Designing a minibinder against an HTH crp-type domain-containing protein

Target sequence: MVRQEDPFTSIFMVRSGSLKQVIDEEGGTQLTNFYLPGELVGLDGIDDPCYPGSIIALETSTVCEFPFHRLDALSEKASGLRRYLYGRISKELRSEHRLLRLLLGKTSDARLAFFLCHLSERFHRQGFSAYRFRLSMSRGDIAHHLGLAVETISRTVSRFQRKGMISVKGRDVDILDMPSLMSLAAGAGEGGVNPDTVRGRGNPKGRQEEKRPHESGRRPHC

Starting binder: GYRPYRQEEMRILARLAEESAPDLTDEEARDMARFLNAILPPAVEDLVLVYDPRTKELRLRPRPR

Backbone model:
Amino acid sequence: MVRQEDPFTSIFMVRSGSLKQVIDEEGGTQLTNFYLPGELVGLDGIDDPCYPGSIIALETSTVCEFPFHRLDALSEKASGLRRYLYGRISKELRSEHRLLRLLLGKTSDARLAFFLCHLSERFHRQGFSAYRFRLSMSRGDIAHHLGLAVETISRTVSRFQRKGMISVKGRDVDILDMPSLMSLAAGAGEGGVNPDTVRGRGNPKGRQEEKRPHESGRRPHC
Amino acid sequence: GYRPYRQEEMRILARLAEESAPDLTDEEARDMARFLNAILPPAVEDLVLVYDPRTKELRLRPRPR
Repeated sequence: MVRQEDPFTSIFMVRSGSLKQVIDEEGGTQLTNFYLPGELVGLDGIDDPCYPGSIIALETSTVCEFPFHRLDALSEKASGLRRYLYGRISKELRSEHRLLRLLLGKTSDARLAFFLCHLSERFHRQGFSAYRFRLSMSRGDIAHHLGLAVETISRTVSRFQRKGMISVKGRDVDILDMPSLMSLAAGAGEGGVNPDTVRGRGNPKGRQEEKRPHESGRRPHC
Repeated sequence: GYRPYRQEEMRILARLAEESAPDLTDEEARDMARFLNAILPPAVEDLVLVYDPRTKELRLRPRPR
């Protein structure tokens, strides 16, 4: 759909299907985002001459294209549109902060639980089921996004199934015990979390996972 | 249910349309309608924002069949 370093012209709205964003840098590829129906694509490129990442369809998908200069000009006259666009950018920024905190200090159980709860919320926001949905992304893509090995994702899914929290058939997911999944996503898990992350009498302080340095490499421009 | 999210999206669209239409040219109002119609949740695609240049109003209406 869009390639990293293409000249920035438009943002897109996903009408159907799903997409991912990947950023190629010196030292590797990062899977930065998944996009679902009703979500805007390209917000991170508004202040750049080029798109920062490649946008790849995960399945047959349709999008609406909006030339940003026209939308921007319209927002000068329409304060409601301006507030909406600021709101979408703000929500995306918050989502990035949540992912960063997840990768810095949470267990594999907490990361996958959060991912599923977050997908549930995103589908629910668009009027779809919060409890039954299809994972259009592969186990490898999920693992890449969450900074985990694919085998770890598979073991965690099996564990969640054994505990009766979810049911998975192929790419179809049923959430069977949302309260337990949400509790685990918040890091309240007892046995699967470092005791330092649990608060209470005699409970030690929380502990972060060790960060890996990012390798840097920037393309000059488009 | 999921009806509360759909109702919230409809309220946002209605509010945006009511606040914006009087200050726009016809072309700008059509661009606004196109953008707002694209952000409608897929489950409510039986409605569409329609611009009436006579009244300078954007309104949600049933999609013609």

All structures and binding effects here are model predictions, so experiments might show something different.

1. Round one is R3N+L16I. The binder's loop residue R3 has no steady target contact, and L16 in helix 1 touches target G80. Would you keep this variant or drop it? Result: Keep it; predicted binding improves greatly, and it becomes the current lead. N3 hydrogen-bonds to the backbone of target H124, while I16 reaches target G80, L81 and Y84. Binder E9 also gains a hydrogen bond to Y84. Either substitution could be responsible.

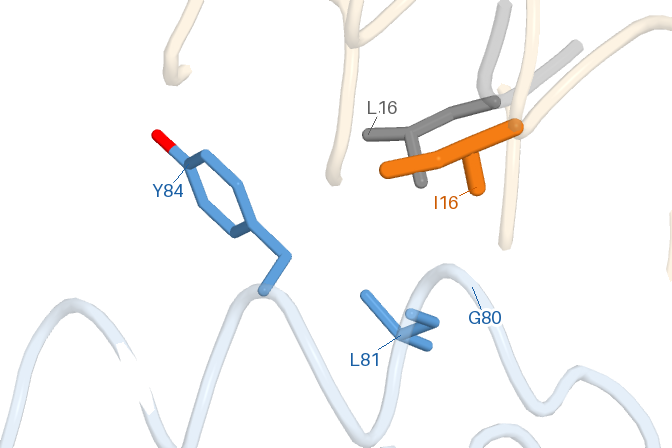
L16I beside target G80, L81 and Y84, with the old side chain gray, the new one orange and target residues blue. These views use one predicted model apiece and draw its polar contacts as dashes; the text goes by what most predictions agree on, which may be fewer bonds.

2. F35Y changes a helix 2 residue nestled against target F66, L71, L81 and L85. Does it raise binding? Result: It doesn't; predicted binding falls sharply. Y35 retains only F66 and L71, suggesting that this hydrophobic patch accommodates the added polar hydroxyl poorly.

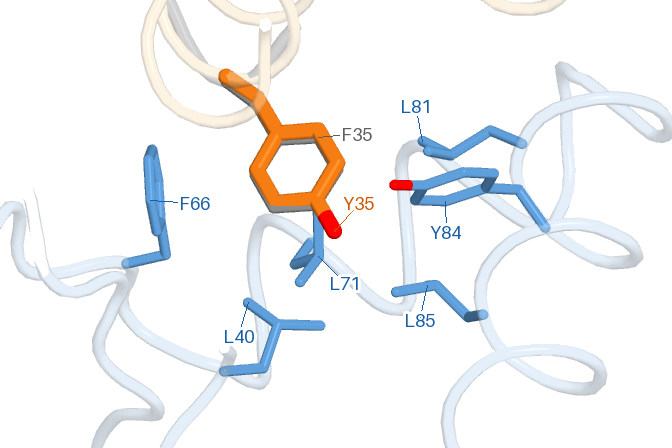
F35Y among target L40, F66, L71, L81, Y84 and L85.

3. I16H+E28Q replaces the isoleucine touching target G80, L81 and Y84, and a helix 2 glutamate that touches target L74 and forms a salt bridge with K77. Is the effect enhancing, neutral or detrimental? Result: Detrimental to predicted affinity. The binder shifts, H16 touches only G80, and Q28 trades the salt bridge for a hydrogen bond. Lost hydrophobic contact and lost charge pairing may both contribute.

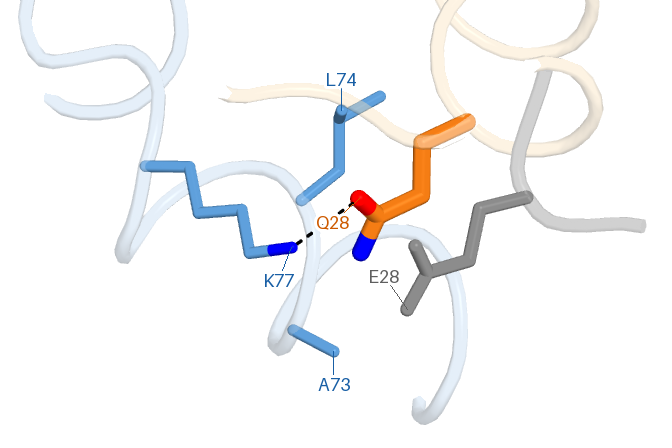
E28Q beside target A73, L74 and K77.

4. I16L restores leucine where isoleucine meets target G80, L81 and Y84, leaving binder N3 in place. Gain, loss or no change? Result: A large predicted loss. L16 reaches only G80. This isolates position 16 and, since the two side chains are isomers, suggests that the position of the branch governs the fit.

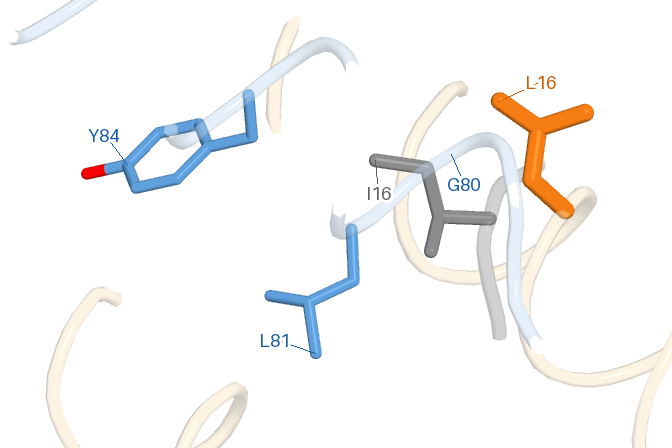
I16L beside target G80, L81 and Y84.

5. D31E+R34F alters helix 2, where D31 pairs with target R70, and R34 touches target F66 and hydrogen-bonds to the E65 backbone. Should this pair be avoided? Result: Yes, modelled binding drops steeply. E31 keeps the salt bridge and adds target L74, but F34 finds no steady partner, and binder N3, R6 and E9 lose contacts. The longer acid or the rigid ring may disturb how the binder sits; their effects are not separated.

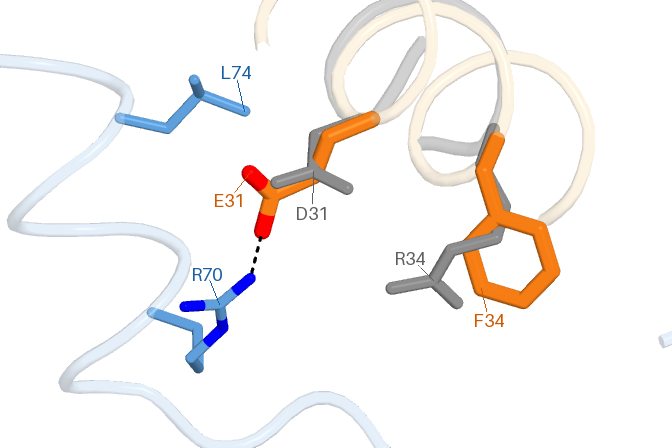
D31E+R34F near target R70 and L74, with the old binder overlaid on the new pose.

6. I39A shortens a helix 2 side chain resting on target M13 and Y84. Does it reduce affinity? Result: No, predicted affinity increases, and I39A joins the current lead. A39 only grazes the target, but binder F35 and A38 now reach M13, and F35 also meets Y84. Removing bulk probably lets these neighbors settle closer.

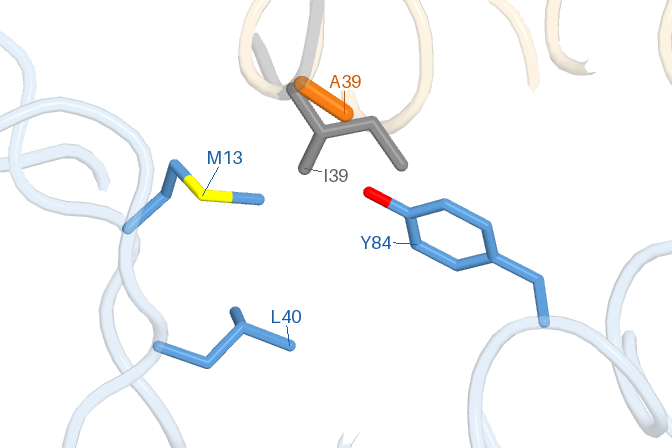
I39A beside target M13, L40 and Y84.

7. R6V replaces a helix 1 arginine that only brushes target R125. Would you keep this variant or drop it? Result: Keep it; computed binding improves, and the current lead now includes R6V. V6 sits against target Q126, and binder A39 gains contact with target Y84. A compact side chain may fit here more readily than a long, flexible, charged one.

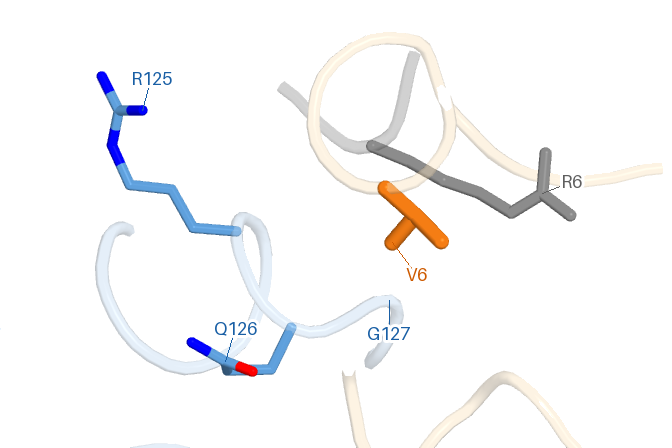
R6V beside target R125, Q126 and G127.

8. P42W replaces a loop proline touching target P37, G38, Q126 and F128. Does it raise binding? Result: It doesn't; predicted binding is about flat, so the current lead stands. W42 touches target F128, K211 and S216, and both it and binder A43 form backbone hydrogen bonds with Q126. These gains may merely offset the loss of P37 and G38.

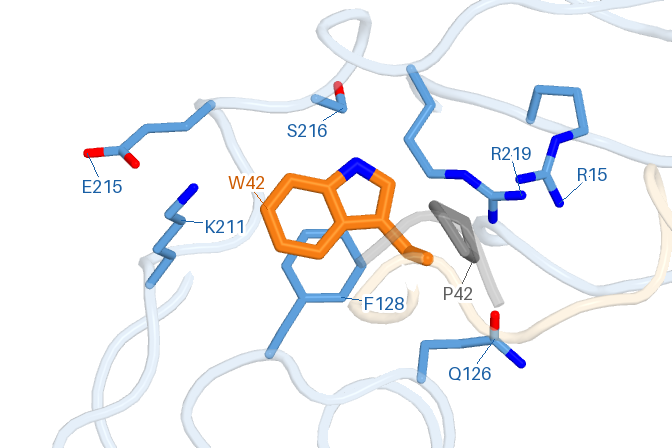
P42W with nearby target residues including Q126, F128, K211 and S216.

9. P41E changes the preceding loop proline, which lies against target Q126. Is the effect enhancing, neutral or detrimental? Result: Strongly detrimental in the prediction. E41 has no steady contact, and the binder adopts a different pose. Proline restricts the backbone, so it may hold this loop in a shape that suits the target.

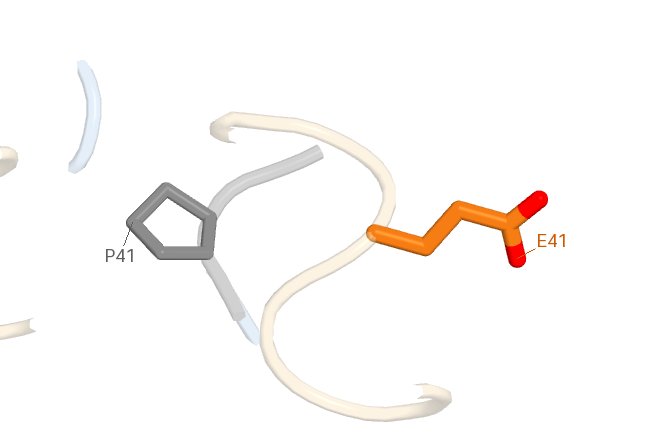
P41E, with the old binder overlaid on the new pose.

10. N3L+P41Y changes two loop residues: N3 touches target H124 and hydrogen-bonds to its backbone, while P41 meets target Q126. Gain, loss or no change? Result: A predicted loss. L3 still touches H124 but lacks the hydrogen bond. Y41 lies against target R15, which loses its hydrogen bond to the binder's A38 backbone. Proline's removal may again matter, though N3L could share the blame.

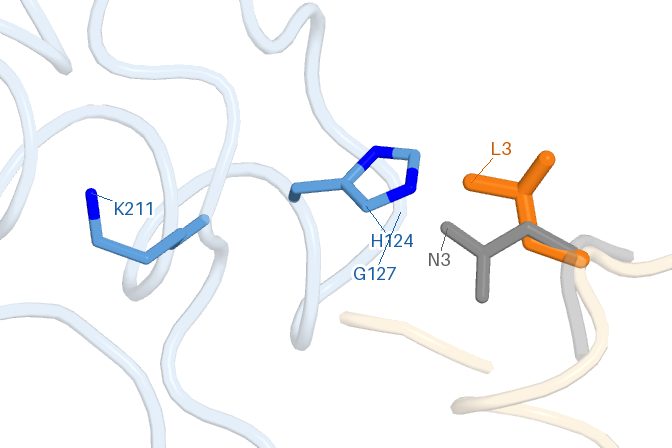
N3L beside target H124, G127 and K211.

11. R34L replaces the helix 2 arginine that hydrogen-bonds to the target's E65 backbone and touches F66 and C222. Should it be avoided? Result: Not necessarily; it is predicted to be about neutral, though it is not carried forward. L34 keeps only C222. The arginine's hydrogen bond thus seems dispensable, and its loss is unlikely to explain round five alone.

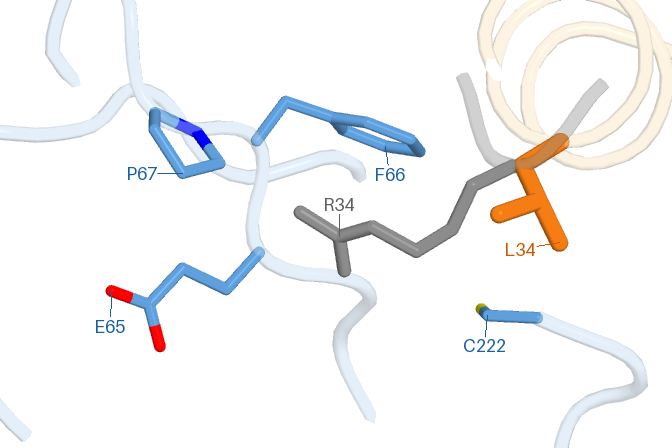
R34L beside target E65, F66, P67 and C222.

12. E45Q removes the charge from a loop residue that skims target S216. Does it reduce affinity? Result: No, computed affinity seems steady, and the current lead is unchanged. Q45 hydrogen-bonds to target K211, while binder E27 loses its salt bridge to target R70. Polar contacts like these may be worth little when water competes for them.

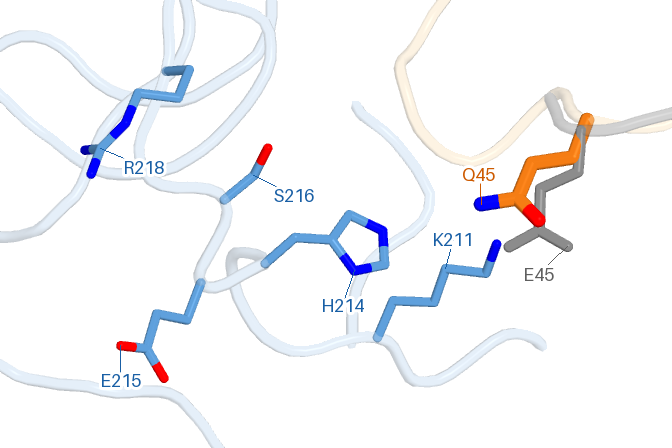
E45Q with nearby target residues including K211 and S216.

13. I16W enlarges the helix 1 residue that meets target G80, L81 and Y84. Would you keep this variant or drop it? Result: Drop it; predicted binding suffers. W16 touches target G80, R83 and Y84, but both it and binder M32 lose L81. Like leucine and histidine, tryptophan misses that residue, suggesting that reaching L81 matters more than size.

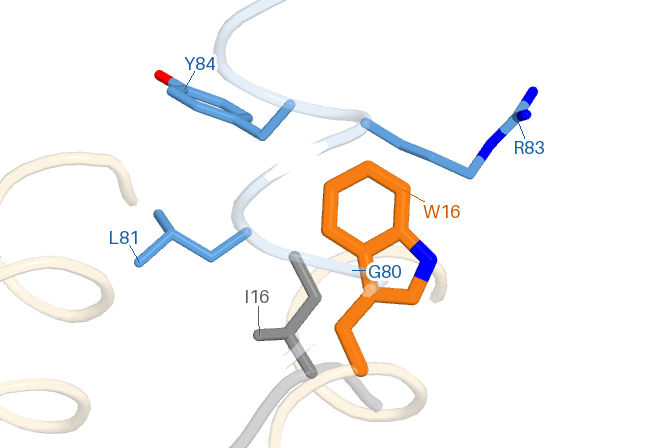
I16W beside target G80, L81, R83 and Y84.

14. E28W replaces the helix 2 glutamate that touches target L74 and pairs with K77. Does it raise binding? Result: It doesn't; it greatly lowers modelled binding. W28 contacts target A73, L74 and K77, but the salt bridge is gone and the binder sits differently. Lost charge, added bulk or both are plausible causes.

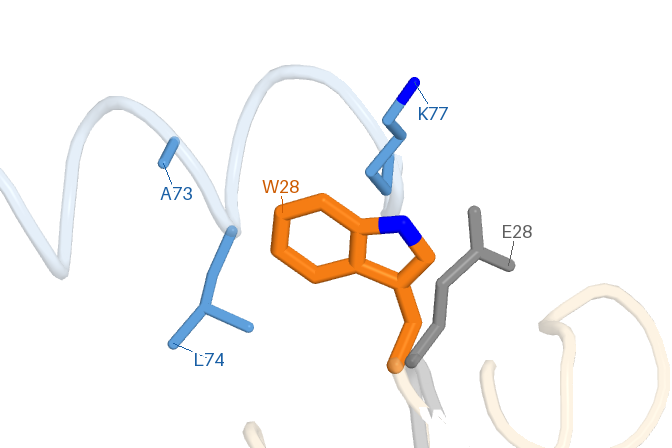
E28W near target A73, L74 and K77, with the old binder overlaid on the new pose.

15. E27D shortens a helix 2 acid that forms a salt bridge with target R70. Is the effect enhancing, neutral or detrimental? Result: Roughly neutral for predicted affinity, so the current lead keeps E27. D27 makes no steady contact. The bridge may be expendable because binder D31 also pairs with R70.

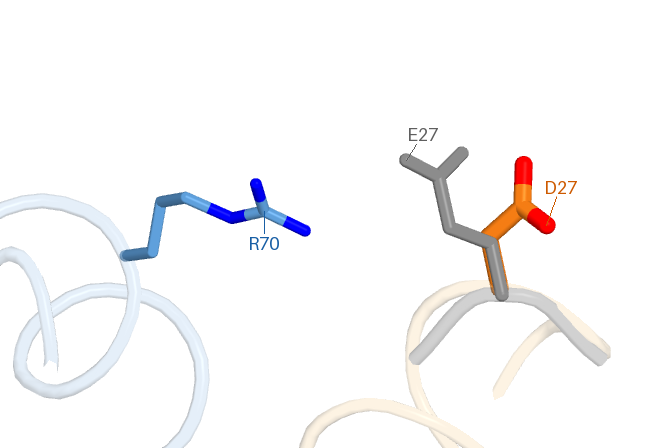
E27D near target R70.

16. E9S+L47S alters helix 1 and strand 1. E9 touches and hydrogen-bonds to target Y84 and pairs with R88, while L47 has no steady target contact. Gain, loss or no change? Result: Little predicted change, and neither substitution is adopted. Neither serine engages the target, suggesting that E9's polar contacts add little and that I16's advantage does not depend on them.

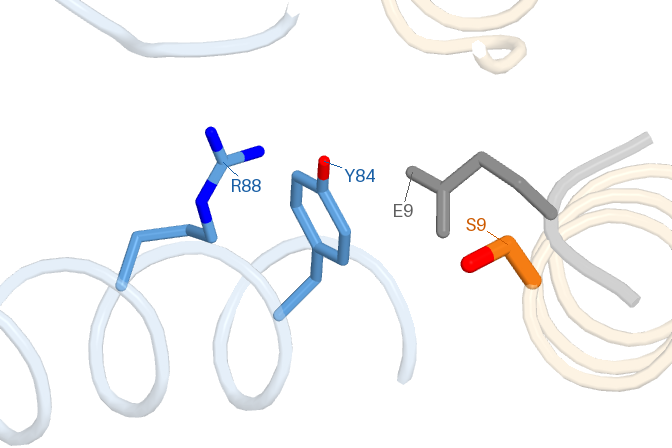
E9S near target Y84 and R88.

17. F35A removes the helix 2 ring that now contacts target M13, F66, L71, L81 and Y84. Should it be avoided? Result: Yes, predicted binding drops sharply. The pose changes, leaving A35 only brushing target R70. Together with F35Y, this suggests that the patch needs both the bulk and the nonpolar character of phenylalanine.

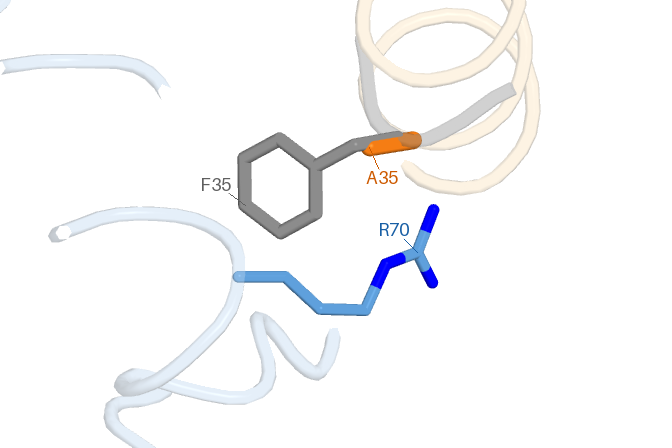
F35A near target R70, with the old binder overlaid on the new pose.

18. P42A replaces the loop proline lying against target P37, G38, Q126 and F128. Does it reduce affinity? Result: No, predicted affinity seems steady, and the current lead keeps P42. A42 retains P37 and F128, and both it and binder A43 make backbone hydrogen bonds with Q126. As with tryptophan, backbone bonding may compensate for lost packing.

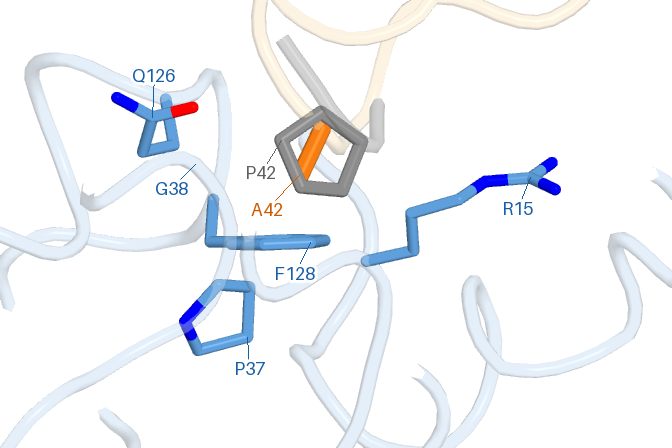
P42A among target R15, P37, G38, Q126 and F128.

The best design overall carries R3N+R6V+L16I+I39A and is predicted to bind far better than the start, with a confidently modelled interface.

Final binder: GYNPYVQEEMRILARIAEESAPDLTDEEARDMARFLNAALPPAVEDLVLVYDPRTKELRLRPRPR

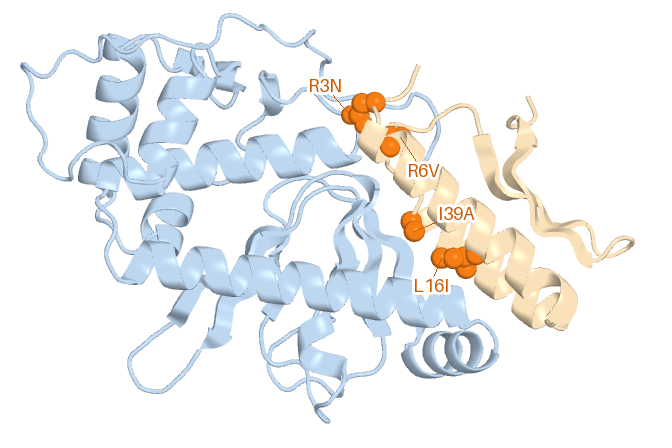
The final complex, with the target pale blue, the binder pale orange and side chains that differ from the start as orange spheres.

The predictions favor a closely fitted hydrophobic center: phenylalanine at binder position 35 against target M13, F66, L71, L81 and Y84, and isoleucine at 16 against target G80, L81 and Y84. They prefer a small alanine at 39 and a compact valine at 6. Around this center, they favor keeping glutamate at 28 opposite target K77 and proline at 41 against target Q126. Asparagine at 3 bonds to the target backbone, but its contribution is never isolated.

Binder positions 9, 27, 42, 45 and 47 tolerate the substitutions tried, and 34 accepts leucine, so a contact gained or lost need not change predicted binding. The predictions argue against adding a hydroxyl or removing the ring at 35, reshaping or enlarging 16, placing tryptophan at 28 or glutamate at 41, and combining D31E with R34F.